# Side-chain replacements in an antibody against a MIP18 family-like protein

Target, a MIP18 family-like domain-containing protein from Pseudomonadota: MIRAEAMSEPENATVCDSIRDALRMIIDPELGRNIVDLGLIYDVSVEDGGIAHVTMTTTTKGCPASEYLKEAVRNCVWYVPGVEYAEVRLTYEPAWTPDMMAG

Starting antibody Fv: VH: DVQLQESGPSLVKPSQTLSLTCSVTGDSVSSGFWSWIRKFPGNRLEYMGYVNFFGFAVYNPSLKSRISITRDTSKNQYYLDLNSVTTEDTATYYCANYILKYWGQGTLVTVSA VL: DIVLTQSPATLSVTPGNSVSLSCRASQSIGKMLHWYQQKSHESPRLLIKYASFRESGIPSRFRGRGRGTRFRLSINSVETEDFGMYFCQQSYDAHLTFGGGTKLEIK

The target's site combines helical residues, including D21, R24, M25, Y68, A72, C76 and Y79, with loop residues such as I27, P29, V80 and P81. Antibody residues are marked HC (heavy chain) or LC (light chain) and numbered sequentially along each; unmarked residues are the target's.

All structures and outcomes here are computed predictions that no measurement has verified. Each variant is compared with the parent sequence, the best design so far.

## LC Y50->E + LC F53->H

LC Y50 packs against V80 and P81, and LC F53 against P81. Does replacing both affect binding?

Result: It seems to: predicted binding weakens sharply, and no reliable pose emerges. Polar side chains probably suit this nonpolar patch poorly.

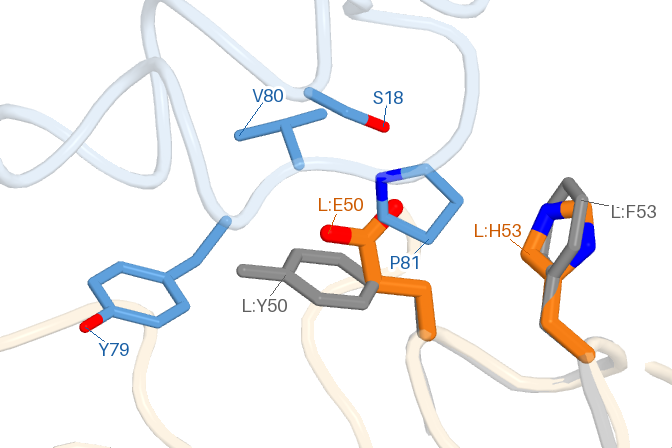
LC Y50->E + LC F53->H overlaid on the parent pose near V80 and P81, with old side chains gray, new ones orange and target residues blue. These views use one predicted model apiece and draw its polar contacts as dashes; the text counts only contacts that most of the models share.

## HC F56->L + LC Y92->I

HC F56 touches P29 and Y68; LC Y92 touches D21 and R24. Does this variant gain or lose affinity?

Result: It loses much predicted affinity, and its placement is uncertain. Branched side chains may be poor substitutes for flat rings here.

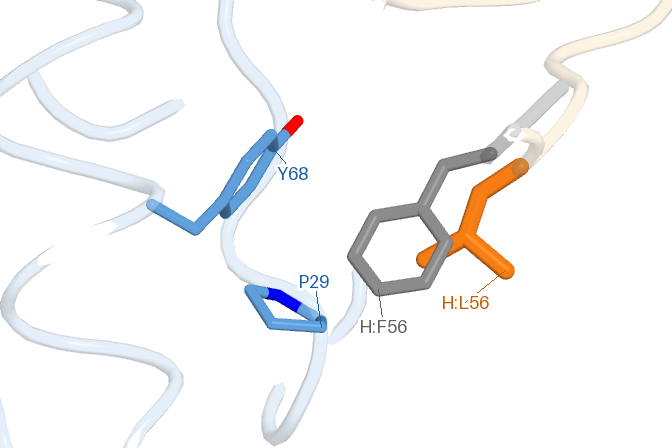
HC F56->L overlaid on the parent pose beside P29 and Y68.

## HC V58->L + LC Y50->W

HC V58 rests on I27, and LC Y50 on V80 and P81. How does enlarging both change binding?

Result: It erodes modelled binding severely. LC W50 adds S18, but HC L58 only grazes I27, and HC F33 and HC Y98 leave C76. Extra bulk may unseat neighbouring contacts.

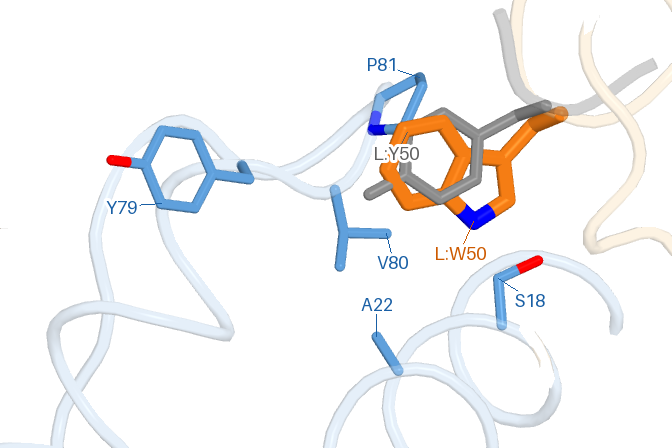
LC Y50->W with S18, V80 and P81.

## HC Y50->I + LC Y92->Q + LC D93->Y

HC Y50 hydrogen-bonds to M25's backbone, LC Y92 lies against D21 and R24, and LC D93 brushes R24. Do these replacements hurt binding?

Result: Yes, predicted binding suffers badly, with no dependable pose. Isoleucine's side chain cannot hydrogen-bond, which may contribute.

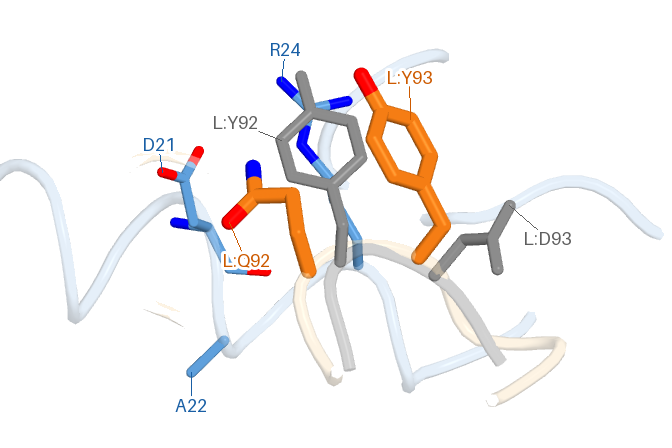
LC Y92->Q + LC D93->Y overlaid on the parent pose near D21 and R24.

## LC Y50->R + LC F53->W

Both original rings contact P81, and LC Y50 also meets V80. Is binding affected?

Result: Apparently so: modelled binding falls steeply, and the arrangement is unresolved. This patch may tolerate neither charge nor added bulk.

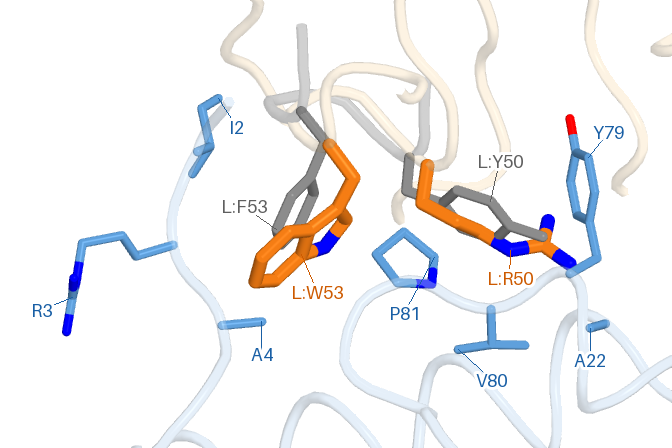
LC Y50->R + LC F53->W near V80 and P81.

## HC Y98->F + LC G30->H

HC Y98 packs against M25, C76 and Y79; LC G30 scarcely reaches D21. Does affinity rise or fall?

Result: Predicted affinity rises, and this becomes the parent sequence. HC F98 keeps those contacts, while LC H30 hydrogen-bonds to D21, a plausible source of the gain. LC Y92 adds a backbone hydrogen bond to R24, and LC Y50 reaches S18.

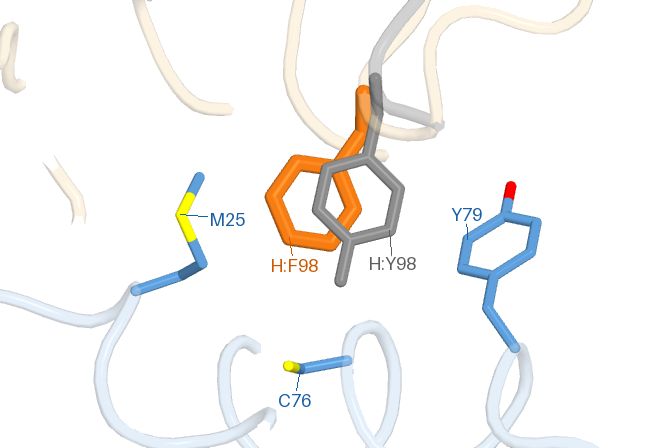
HC Y98->F with M25, C76 and Y79.

## HC F53->L + HC I99->Y + LC S91->G

HC F53 covers Y68, E71 and A72, HC I99 touches Y79, and LC S91 grazes M25. What happens to binding?

Result: Computed binding declines. HC Y99 keeps Y79, but HC L53 misses Y68, and HC F98 loses C76 and Y79. Thinner packing may be responsible.

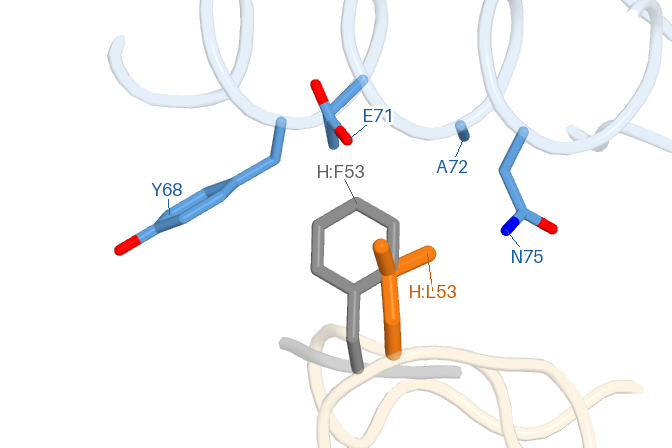
HC F53->L with Y68, E71 and A72.

## HC V29->I + HC F53->P + LC H30->G

HC V29 has no stable contact, HC F53 covers Y68, E71 and A72, and LC H30 bonds to D21. Does this combination hurt?

Result: Yes, predicted binding drops greatly. HC P53 merely brushes N75, and glycine forfeits the D21 bond, probably loosening both chains' grip.

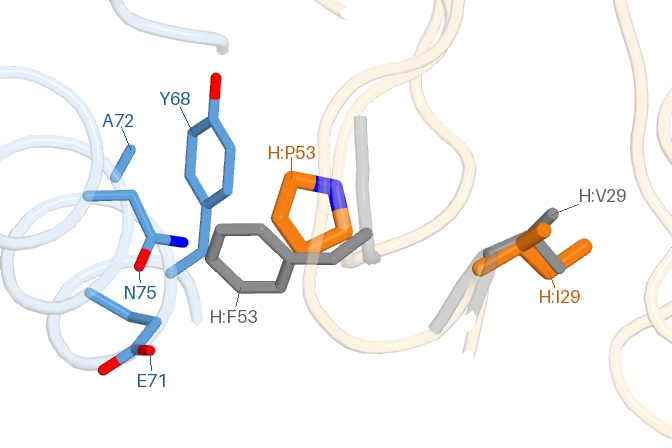
HC F53->P + HC V29->I with Y68, E71, A72 and N75.

## HC N52->D + HC F53->L + HC F54->M

HC N52 has no steady partner in this parent sequence, HC F53 meets Y68, E71 and A72, and HC F54 meets Y68. Does binding change?

Result: It seems to: predicted binding improves, and all three carry forward. HC L53 retains the ring's contacts, HC M54 adds P29, and HC D52 stays unengaged. Flexible methionine may fit between P29 and Y68 better than a ring.

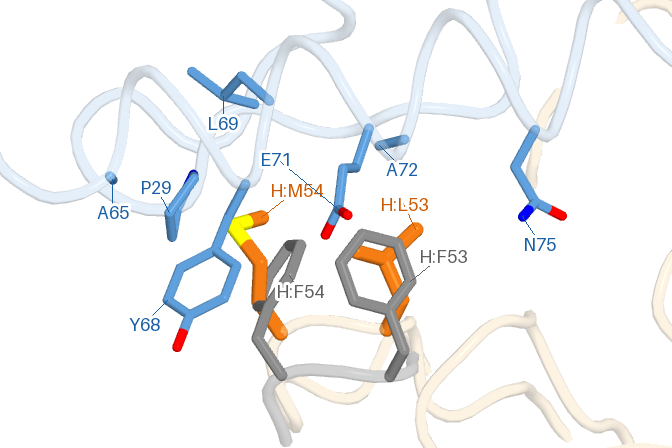
HC F53->L + HC F54->M with P29, Y68, E71 and A72.

## HC M54->L + HC I99->Y + LC A94->S

HC M54 spans P29 and Y68, HC I99 touches Y79, and LC A94 rests on M25 and I27. Is affinity gained or lost?

Result: Predicted affinity is lost. HC Y99 adds C76 and a hydrogen bond to N75's backbone, but HC L54 loses P29 and LC S94 only skims the target. The lost nonpolar packing may outweigh the additions.

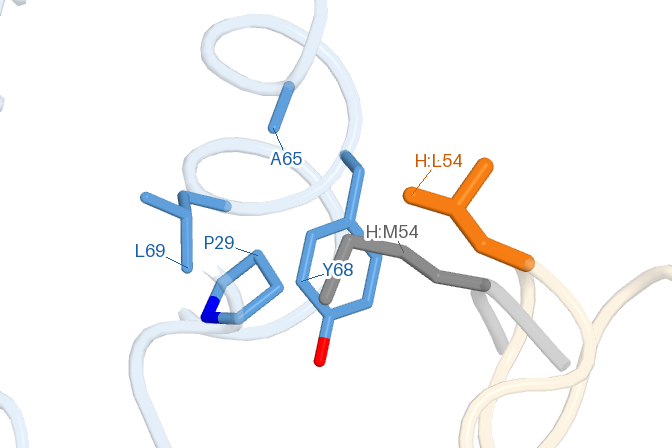
HC M54->L with P29 and Y68.

## HC L53->P + LC Y92->G + LC A94->I

HC L53 contacts Y68, E71 and A72; LC Y92, D21 and R24; LC A94, M25 and I27. How does binding respond?

Result: Modelled binding erodes drastically, leaving no trustworthy pose. Proline and glycine probably remove too much contact surface and may reshape their loops.

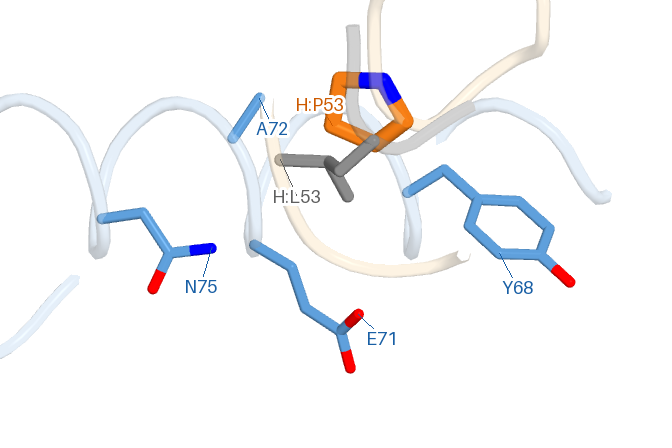
HC L53->P near Y68, E71 and A72.

## LC M32->L + LC S91->G

LC M32 lies across D21 and A22, while LC S91 grazes M25. Do these replacements hurt?

Result: Yes, predicted binding weakens. LC L32 loses A22, perhaps through shorter reach. Glycine, present at LC 91 in an earlier weaker variant too, may also contribute.

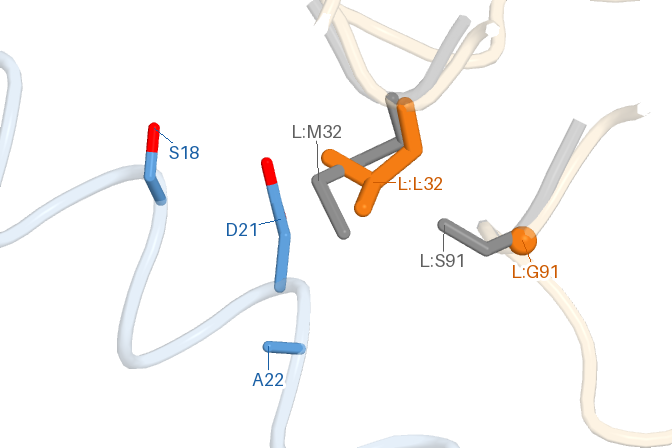
LC M32->L + LC S91->G near D21 and A22.

## HC I99->Y + HC K101->P

HC I99 touches Y79; HC K101 makes no lasting contact. Does this pair affect binding?

Result: It seems to: computed binding improves, giving a new parent sequence. HC Y99 covers C76 and Y79, HC L100 joins in on Y79, and HC L53 reaches N75, though HC F98 leaves C76. Proline may brace the loop without touching the target. The same tyrosine appeared in two weaker variants, so its accompanying replacements probably matter.

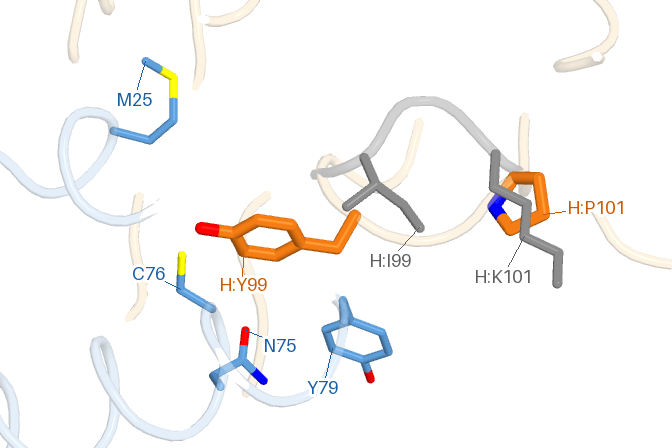
HC I99->Y + HC K101->P near C76 and Y79.

## LC Y50->W + LC Y92->L

LC Y50 contacts S18, V80 and P81. LC Y92 packs against D21 and R24, its backbone bonding to R24. Which way does affinity move?

Result: Predicted affinity falls heavily. LC W50 adds A22, while LC L92 keeps only the backbone bond. The added contact apparently cannot offset the lost ring packing.

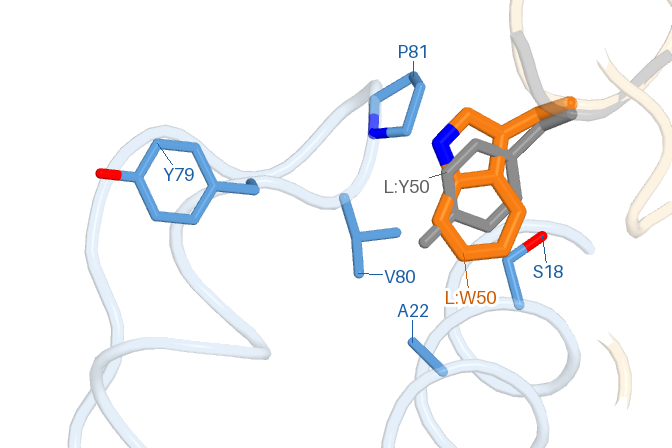
LC Y50->W with S18, A22, V80 and P81.

## HC Y50->T + HC L100->F + LC L96->I

HC Y50 bonds to M25's backbone, HC L100 touches Y79, and LC L96 touches M25. What do these replacements do to binding?

Result: They erode predicted binding. HC F100 and LC I96 keep their partners, but HC T50 seems too short for the bond, and HC F98 leaves M25.

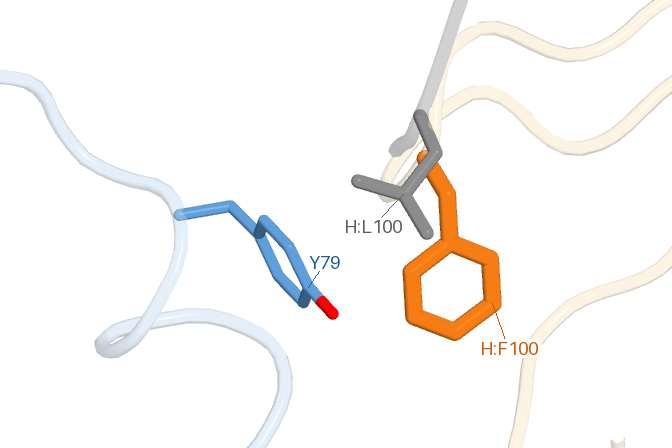
HC L100->F beside Y79.

## LC Y92->N + LC A94->Q

LC Y92 engages D21 and R24; LC A94 now only brushes R24, M25 and I27. Does binding suffer?

Result: Yes, modelled binding is far weaker. LC Q94 packs against I27, but LC N92 hardly reaches its partners and LC H30 loses its D21 bond. The tyrosine may help position its neighbours.

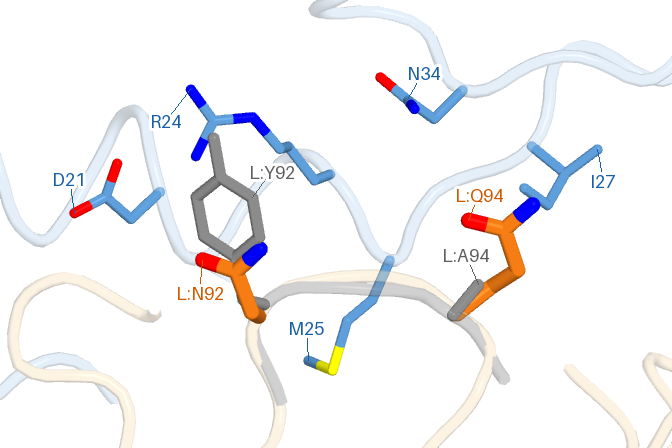
LC Y92->N + LC A94->Q with D21, R24, M25 and I27.

## HC Y50->R + LC M32->F + LC Y92->H

HC Y50 bonds to M25's backbone, LC M32 touches D21 and A22, and LC Y92 engages D21 and R24. Is binding altered?

Result: It seems so: predicted binding weakens markedly, and the pose shifts. HC R50 preserves the bond, but LC F32 loses A22 and LC H92 retains only its backbone bond. Lost light-chain packing may explain the decline.

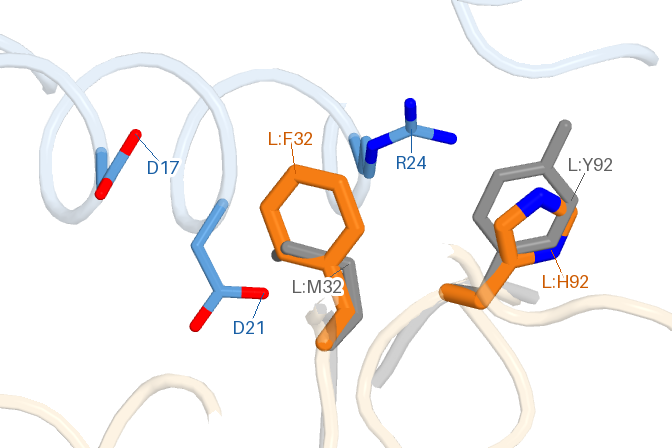
LC M32->F + LC Y92->H near D17, D21 and R24, with the old binder overlaid on the new pose.

## What the predictions favor

The best design carries HC N52->D + HC F53->L + HC F54->M + HC Y98->F + HC I99->Y + HC K101->P + LC G30->H. Its modelled interface is confident, and its predicted binding far exceeds the starting antibody's.

Final sequence: VH: DVQLQESGPSLVKPSQTLSLTCSVTGDSVSSGFWSWIRKFPGNRLEYMGYVDLMGFAVYNPSLKSRISITRDTSKNQYYLDLNSVTTEDTATYYCANFYLPYWGQGTLVTVSA VL: DIVLTQSPATLSVTPGNSVSLSCRASQSIHKMLHWYQQKSHESPRLLIKYASFRESGIPSRFRGRGRGTRFRLSINSVETEDFGMYFCQQSYDAHLTFGGGTKLEIK

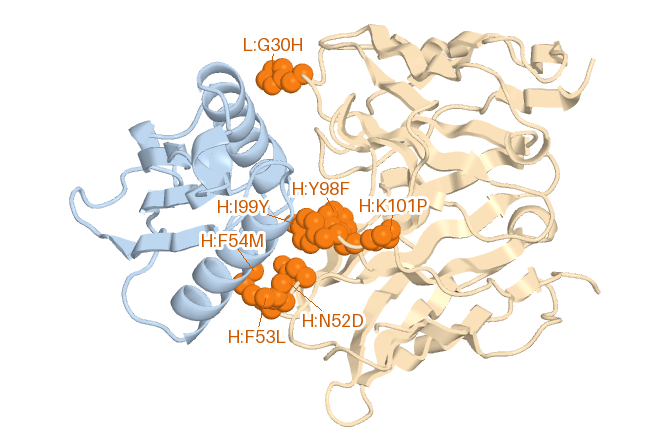
The final complex, with the target pale blue, the binder pale orange and changed side chains as orange spheres.

Because replacements always come in groups, preferences at single positions are inferences. Around D21, A22 and R24, the predictions favor tyrosine at LC 92, a hydrogen-bonding histidine at LC 30 and methionine at LC 32. V80 and P81 suit the original rings, LC Y50 and LC F53.

M25 takes a backbone hydrogen bond from HC Y50 and nonpolar packing from HC F98 and LC L96. C76 and Y79 suit the broad ring of HC Y99, helped at Y79 by HC L100. The Y68–A72 helix accepts nonpolar HC L53 and flexible HC M54, while HC F56 and HC V58 cover the I27–P29 loop.

Above all, the predictions favor keeping LC Y92 and LC Y50, since every variant replacing either fares far worse. They also argue against proline at HC 53, glycine at LC 91 and side chains too short to bond from HC 50.